# A nanobody against outer envelope pore protein 21A

Our starting design was a nanobody that sat with its acidic CDR3 against the target's basic strands, while its other CDRs and framework met the neighbouring loops and a helical segment. The target was chloroplast outer envelope pore protein 21A from flowering plants. Every structure here was computed, and every verdict on binding came from a prediction rather than a measurement.

Target sequence: METSLRYATNSRSLKIHAKEKFPVNSKTRLQLHGELDTGAGVPSYFCAMIRYFFHEASTNLGVGLHYDKREKLRCLVRGKKKFPVITDEVVTFNIKGRCDFDQDLVQRNAKGAAEFDWNIWKFQKDQDLRLRIGYEMFEKVPYMQIRENNWTFNTNLKGKWNVRYDL

Starting nanobody: QVQLQESGGGLVQAGGSLRLSCAASGFTFKDFIMGWYRQAPGKEREFVAAIASNGSTDYADSVKGRFTISRDNAKNTVYLQMNSLKPEDTAVYYCAALADDDDDDIDYWGQGTQVTVSS

Computed backbone of the complex, before any changes:
Amino acid sequence: METSLRYATNSRSLKIHAKEKFPVNSKTRLQLHGELDTGAGVPSYFCAMIRYFFHEASTNLGVGLHYDKREKLRCLVRGKKKFPVITDEVVTFNIKGRCDFDQDLVQRNAKGAAEFDWNIWKFQKDQDLRLRIGYEMFEKVPYMQIRENNWTFNTNLKGKWNVRYDL
Amino acid sequence: QVQLQESGGGLVQAGGSLRLSCAASGFTFKDFIMGWYRQAPGKEREFVAAIASNGSTDYADSVKGRFTISRDNAKNTVYLQMNSLKPEDTAVYYCAALADDDDDDIDYWGQGTQVTVSS
Repeated sequence: METSLRYATNSRSLKIHAKEKFPVNSKTRLQLHGELDTGAGVPSYFCAMIRYFFHEASTNLGVGLHYDKREKLRCLVRGKKKFPVITDEVVTFNIKGRCDFDQDLVQRNAKGAAEFDWNIWKFQKDQDLRLRIGYEMFEKVPYMQIRENNWTFNTNLKGKWNVRYDL
Repeated sequence: QVQLQESGGGLVQAGGSLRLSCAASGFTFKDFIMGWYRQAPGKEREFVAAIASNGSTDYADSVKGRFTISRDNAKNTVYLQMNSLKPEDTAVYYCAALADDDDDDIDYWGQGTQVTVSS
């Protein structure tokens, strides 16, 4: 089980996130996500997803269900394709998307982004420094991520940010 | 820190065999899908083989029946047995620990080992 602490400007509460991954085979994985809102003391959502990996194309697709006790049960579809930019895989270009649908299969949300990932390792033993810069097409906003070991910081040009610490 | 160190490359005649090894450290090896990729001069990197933590395997069509991927979770090592080698198999071979979730956002790569198949 993978666990993390998360805080974001839009929710202003500390959340506890848990994830479990169950390999079905080398291409297919079942994932379960759960989140507890510590400010309200209640679960904030649950998600179950099946992901399929096209290793030759560096592409993965996912379909799943998520439930928020305030919202509704929703279906989600997501995909990501990675393009290596530099031969030694230091820099990768990613295209990714996600759509959420309600129980009547009406689209309720859509996201699409393009981003670059840099693995920046100039420190001796620290191989876990990474920078991501991207653009979200539906909100039309640039964003950035910095990850160092267990810490992940995300921000965008609309002043929203969040922090994650992996336990 | 994460390290992937490939070994076992070299020069071999067509029809010959090589066994590549990749020693891994700095992460929980058994939780990752391990893979081999290769890149020939002037070409894009291409997928060769992958092996999940439960032993399930996948191969590119160009190497099916000739290459075998395996892993030893006790030694944190992944292997690629390459048989019936052809000149078109000449490339730098890279070991990879593949992130299987966008949230983890980490694929780890080795420095590569040269495999040259002479006619």

Residues were numbered sequentially along each chain, without an antibody scheme. In the binder's CDR3, six aspartates ran from Asp100 to Asp105, facing target lysines and arginines. Binder Ile33, Phe47 and Ala50 gathered around target His55, and binder Ser56 and Asp58 held the target loop from Asn25 to Lys27.

## The acidic CDR3 and the CDR2 edge

The first design put proline in place of Asp101 in CDR3, and predicted binding was reduced. The aspartate had formed a salt bridge with target Lys19. Proline removed that charge and restricted the backbone. Either change could have mattered, but the variant could not be placed reliably enough to tell.

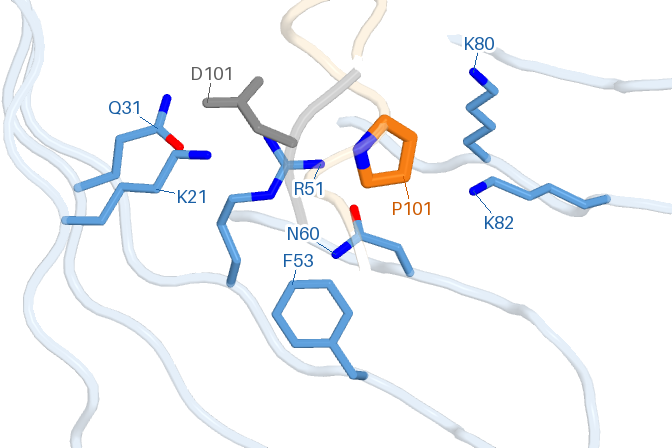
Proline in place of binder Asp101, with the old side chain gray, the new one orange, and target residues including Lys21, Gln31 and Arg51 blue. Here and below, any dashes link polar atoms that lie close in one sampled model; the description keeps to bonds found in a majority of the models.

With valine in place of Ser56 in CDR2 and phenylalanine in place of Asp100 in CDR3, predicted affinity decreased. Ser56 had hydrogen-bonded to the backbone of target Ser26, and Asp100 had paired with target Lys21 and Arg29. Neither hydrophobic side chain could supply those polar interactions, although the new pose was uncertain and the blame could not be divided.

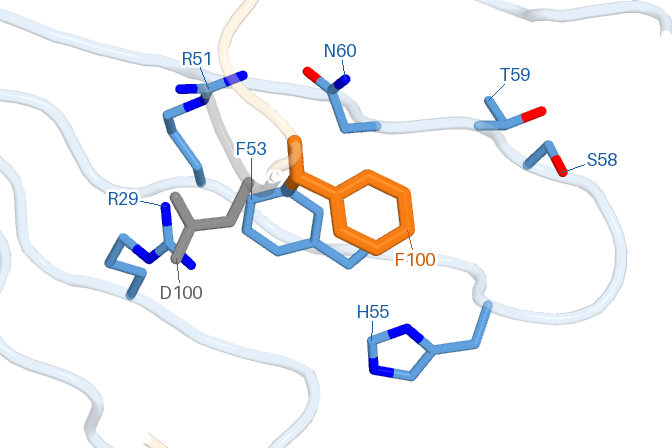
Phenylalanine in place of binder Asp100, with target Arg29, Arg51 and Phe53.

Glutamine in place of Ala99 in CDR3 was predicted to be neutral. Alanine had only grazed target Lys82, and glutamine merely brushed target Glu2 and Lys21. Nearby, binder Asp100 gained a salt bridge with target Arg51, while binder Asp102 stopped packing against target Arg78. These changes may have cancelled out, and alanine stayed.

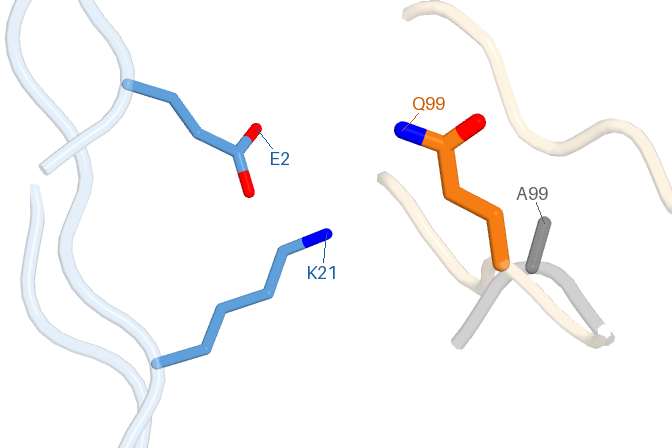
Glutamine in place of binder Ala99, with target Glu2 and Lys21.

A design with tyrosine in place of Ser56 underperformed in silico. The small serine had rested against target Asn25 while bonding to the backbone of target Ser26. No dependable pose emerged for tyrosine, but its ring was plausibly too bulky for such a close approach.

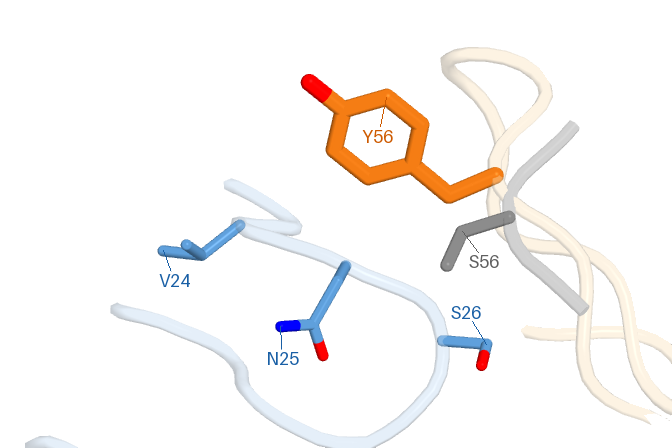
Tyrosine in place of binder Ser56, with target Val24, Asn25 and Ser26.

Glutamate in place of Ser56, together with leucine in place of Asp58, was predicted to destabilize the complex. Asp58 had made a salt bridge with target Lys27, which leucine could not form, and glutamate was much longer than the serine it replaced. Both CDR2 holds on this loop may have suffered, though the new arrangement remained unresolved.

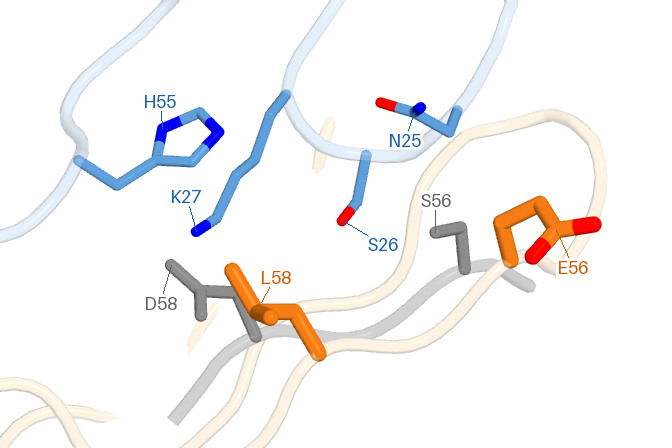
Glutamate in place of binder Ser56 and leucine in place of Asp58, with target Asn25, Ser26 and Lys27.

## CDR3 and its flanks

When tyrosine stood in place of Asp104, predicted affinity decreased. This aspartate had paired with target Arg164, and its backbone had hydrogen-bonded to target Arg130. Losing a negative charge among arginines was a likely cost, but the model offered no trustworthy placement to check that against.

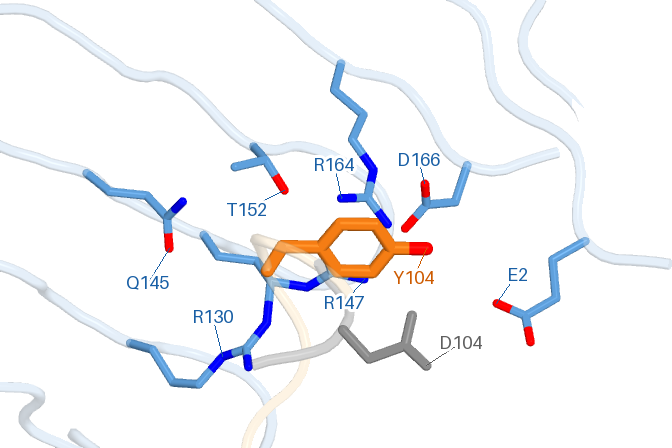
Tyrosine in place of binder Asp104, laid onto the earlier design's pose, with target Arg130, Arg147 and Arg164.

Histidine in place of Leu98, at the base of CDR3, was predicted to be deleterious. Leucine had made only glancing contact with target His55, and the variant had no well-defined pose. The contacts did not explain this result.

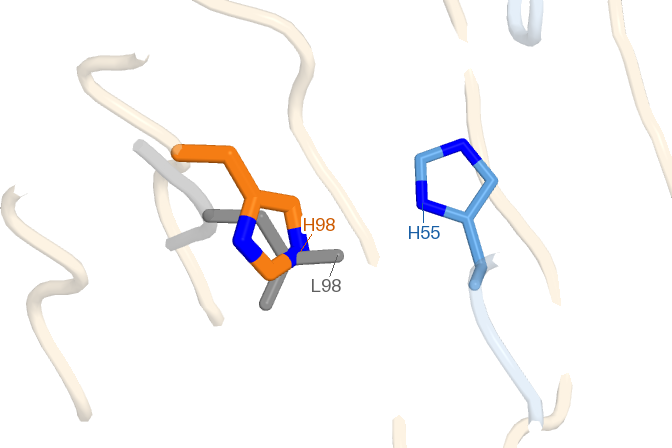
Histidine in place of binder Leu98, with target His55.

At the other end of CDR3, valine in place of Ile106 and tyrosine in place of Asp107 left predicted binding essentially unchanged. Position 106 touched the target only lightly either way. Position 107 traded a salt bridge with target Lys82 for a hydrogen bond to target His55. The pose shifted, bringing binder Leu98 against target Phe53 and breaking the salt bridge between binder Arg45 and target Glu89. The exchange appeared roughly even, and the starting sequence remained the best design so far.

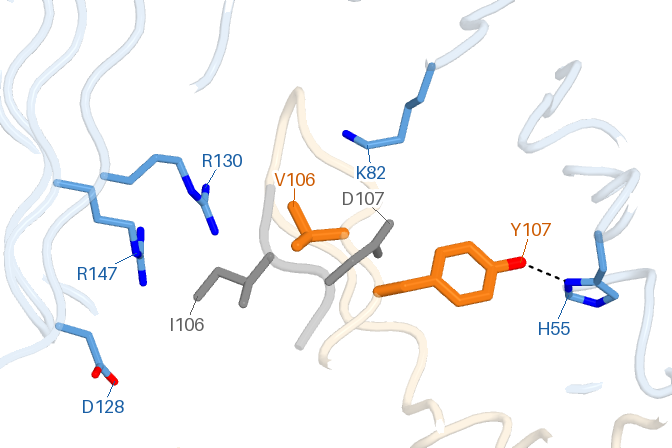
Valine in place of binder Ile106 and tyrosine in place of Asp107, with target His55, Lys82 and Arg130.

## Around the target's Lys21 to Arg29 stretch

With alanine in place of Thr57 in CDR2, predicted binding was improved. Both residues only skimmed target Ser26, but binder Ala52 now packed against target Asn25. The benefit therefore seemed indirect: removing a branched side chain may have let CDR2 settle more closely against the target loop. Ala57 was carried forward.

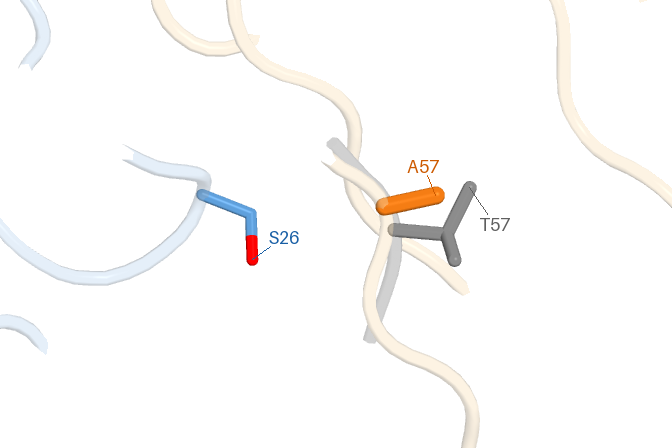
Alanine in place of binder Thr57, with target Ser26.

The next design added tyrosine in place of Ser53 in CDR2 and glycine in place of Ala99 in CDR3, and predicted affinity increased greatly. Ser53 had just reached target Pro23, whereas tyrosine made no consistent target contact. Ala99 had lightly touched target Lys21, Arg29 and Phe53, whereas glycine formed a backbone hydrogen bond to that lysine.

Several neighbours gained as well. Binder Asp101 paired with target Lys21, the backbone of binder Asp100 bonded to target Arg29, and binder Ile33 met target Pro23, although binder Ile106 left target Arg147. Glycine's flexibility may have helped CDR3 approach the strands, but neither substitution was tested alone. Both joined Ala57 in the best design so far.

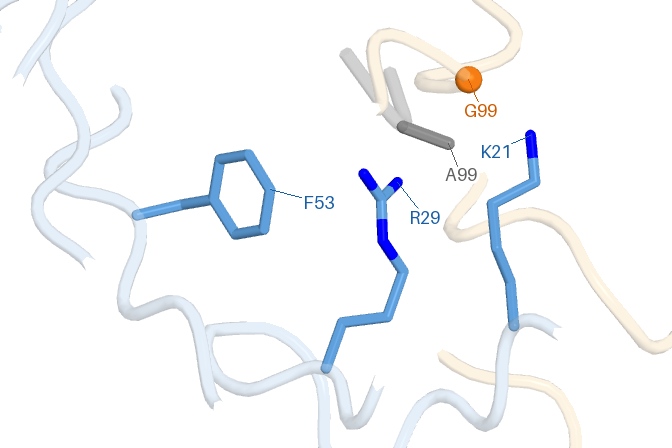
Glycine in place of binder Ala99, with target Lys21, Arg29 and Phe53.

Arginine in place of Ile33 in CDR1, combined with lysine in place of Asp58 in CDR2, was predicted to be strongly deleterious. Ile33 had lain against target Pro23 and Ser26, and Asp58 had paired with target Lys27. The variant found no convincing pose. Repulsion from this basic stretch and lost hydrophobic packing were both reasonable suspects.

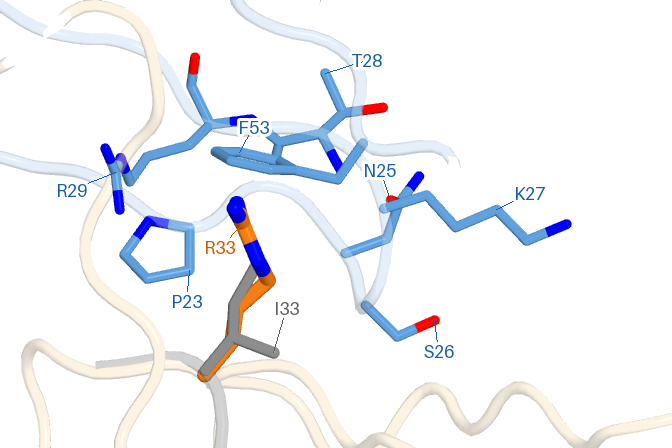
Arginine in place of binder Ile33, laid onto the earlier design's pose, with target Pro23, Ser26, Lys27 and Arg29.

Threonine in place of Ser56 sharply reduced predicted binding. It still packed against target Asn25, but the hydrogen bond to the backbone of target Ser26 disappeared. Although threonine kept a hydroxyl, its extra methyl group may have prevented that hydroxyl from lining up. Even a conservative substitution seemed too much for this close fit.

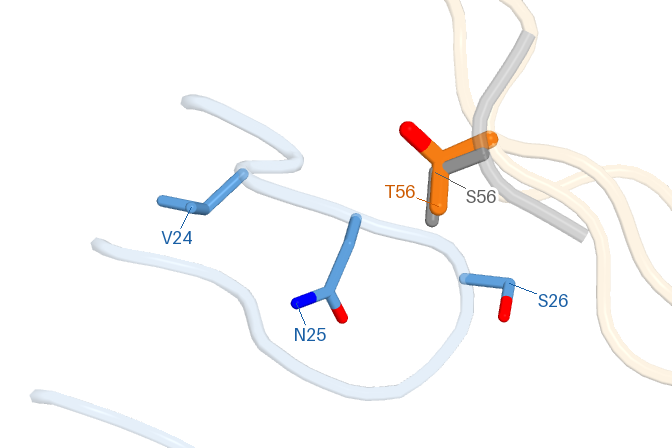
Threonine in place of binder Ser56, with target Val24, Asn25 and Ser26.

The design carrying valine in place of Ala50 in CDR2 underperformed in silico by a wide margin. Valine kept alanine's contact with target His55, but the pose moved. Binder Ile33 lost its packing with target Pro23 and Ser26, while binder Asn54 gained contacts with that proline and binder Asp100 paired with target Lys21. The added bulk probably pushed the nanobody into a poorer overall fit.

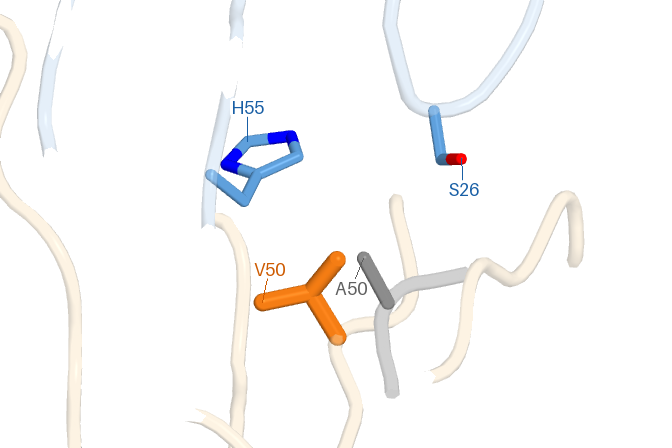
Valine in place of binder Ala50, with target Ser26 and His55.

## CDR1 and its neighbouring loops

With lysine in place of Asp31 in CDR1, predicted affinity decreased steeply. Aspartate had sat near the like charge of target Glu20, and lysine turned that encounter into a salt bridge. However, binder Gly99 lost its backbone bond to target Lys21, and binder Asp100 lost its salt bridges with target Lys80 and Lys82. The local gain apparently came at a greater cost to CDR3.

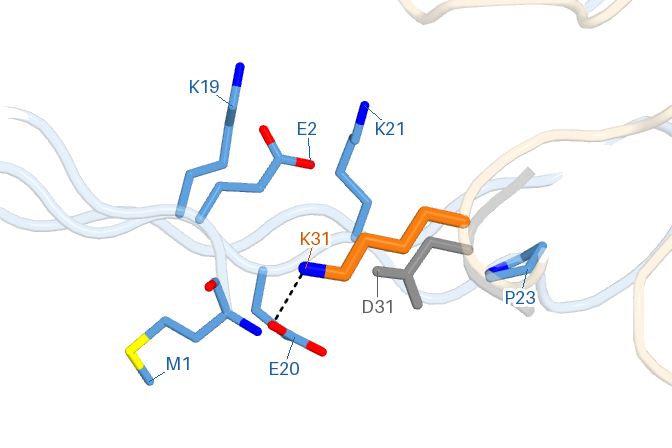
Lysine in place of binder Asp31, with target Lys19, Glu20 and Lys21.

Aspartate in place of Gly99 in CDR3 was predicted to destabilize the complex severely. The new side chain formed salt bridges with target Lys21 and Arg29, but it also approached the negative charge of target Glu2, and the backbone bond to Lys21 was gone. Target Arg51 switched its salt bridge from binder Asp102 to Asp100, which let go of target Lys82. A close backbone fit may have been worth more here than extra charge pairs.

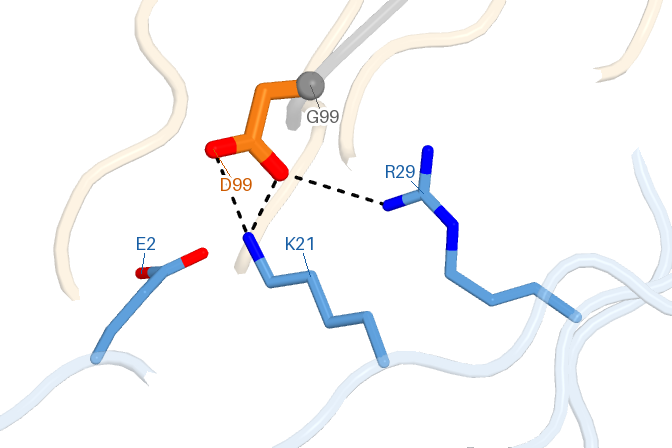
Aspartate in place of binder Gly99, with target Glu2, Lys21 and Arg29.

Methionine in place of Asp31 and arginine in place of Ala52 together greatly reduced predicted binding. The first removed the like charge beside target Glu20, and the second put a long, positive side chain where a CDR2 methyl group had met target Asn25. Crowding there was plausible, but with two substitutions and no reliable pose, the cause stayed open.

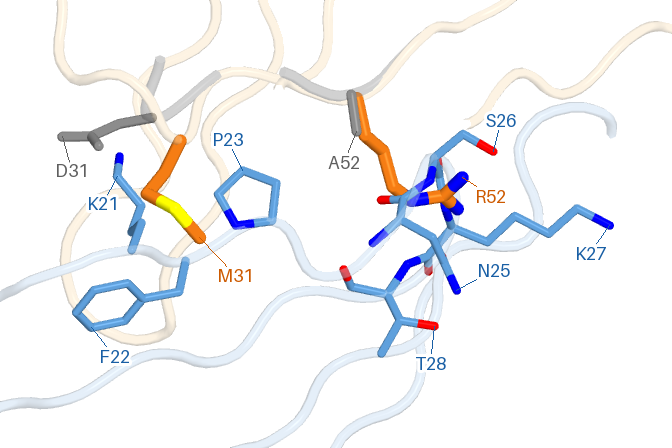
Methionine in place of binder Asp31 and arginine in place of Ala52, laid onto the earlier design's pose, with target Lys21, Pro23 and Asn25.

Pairing valine in place of Ile33 with glutamate in place of Ile106 was predicted to be highly deleterious. The shorter valine kept contact with target Ser26 but lost Pro23. Glutamate gained a salt bridge with target Arg130 while giving up isoleucine's packing against target Asn119 and Trp121. New contacts appeared near the binder's N-terminus, yet binder Ala50 left target His55 and binder Ser56 lost its hydrogen bond. These losses seemed to outweigh the gains, though neither substitution could be singled out.

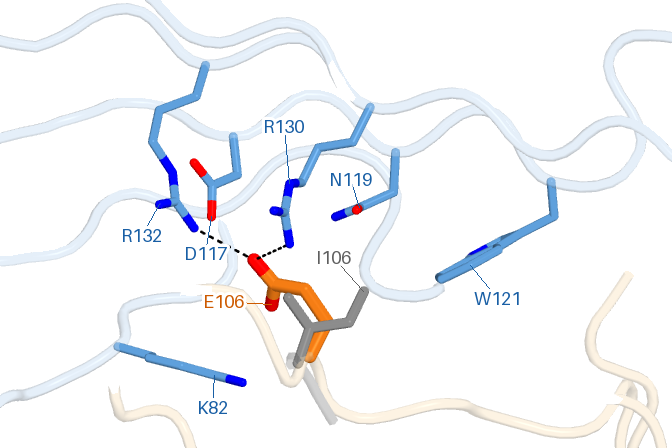
Glutamate in place of binder Ile106, with target Asn119, Trp121 and Arg130.

With serine in place of Asp31 and glutamine in place of Ser56, the design substantially underperformed the best design so far in silico. Ser31 packed against target Lys21, and Gln56 kept the old contacts while adding a hydrogen bond to target Ser26, so the local contacts did not explain the result. Farther away, despite some gains, binder Asp103 lost its packing with target His33 and binder Asp104 its backbone bond to target Arg130, suggesting a disturbed CDR3.

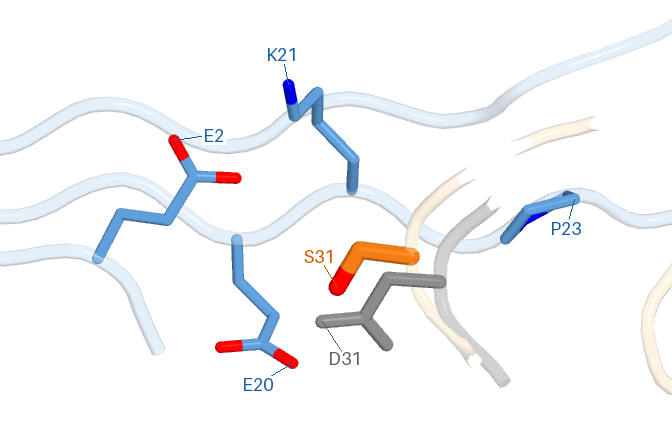
Serine in place of binder Asp31, with target Glu2, Glu20, Lys21 and Pro23.

## The interface as a whole

The best design overall carried tyrosine in place of Ser53, alanine in place of Thr57 and glycine in place of Ala99. Its predicted binding was greatly improved over the start, and its interface was modelled with confidence.

Final nanobody: QVQLQESGGGLVQAGGSLRLSCAASGFTFKDFIMGWYRQAPGKEREFVAAIAYNGSADYADSVKGRFTISRDNAKNTVYLQMNSLKPEDTAVYYCAALGDDDDDDIDYWGQGTQVTVSS

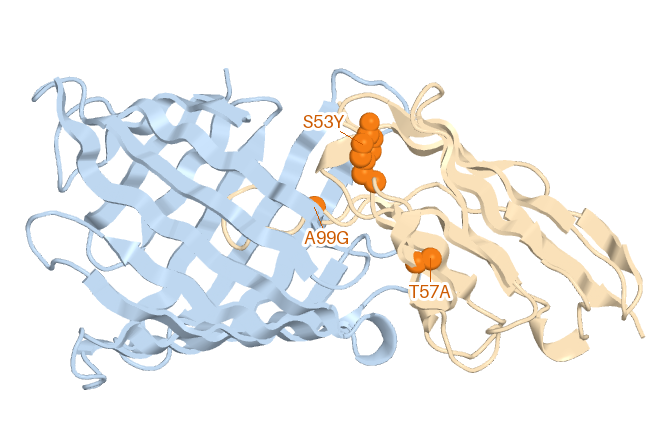
The whole final complex, with the target pale blue, the binder pale orange, and side chains that differ from the start as orange spheres.

So what did this target want from a binder? The predictions favored an acidic CDR3 spread across its basic strands. In the final model, binder Asp100 paired with target Lys80 and Lys82, Asp101 with target Lys19 and Lys21, and Asp104 with target Arg6 and Arg164. Glycine at binder position 99, introduced alongside Tyr53, supplied a backbone contact, while hydrophobic Ile106 lay against target Trp121. The framework's Arg45, Phe47 and Trp109 also contacted the target but were never varied.

In CDR2, the predictions favored small residues at positions 50, 56 and 57, particularly serine at 56. They were also consistent with keeping a small Ala52, an acidic Asp58 opposite target Lys27, and a hydrophobic Ile33 in CDR1, although those were changed only in pairs.

The predictions disfavored adding bulk where CDR2 met the target, replacing the tested aspartates in CDR3's central run, and adding a salt bridge at the expense of existing packing or backbone bonds. Above all, they favored a binder that kept its CDR2 and CDR3 contacts at the same time.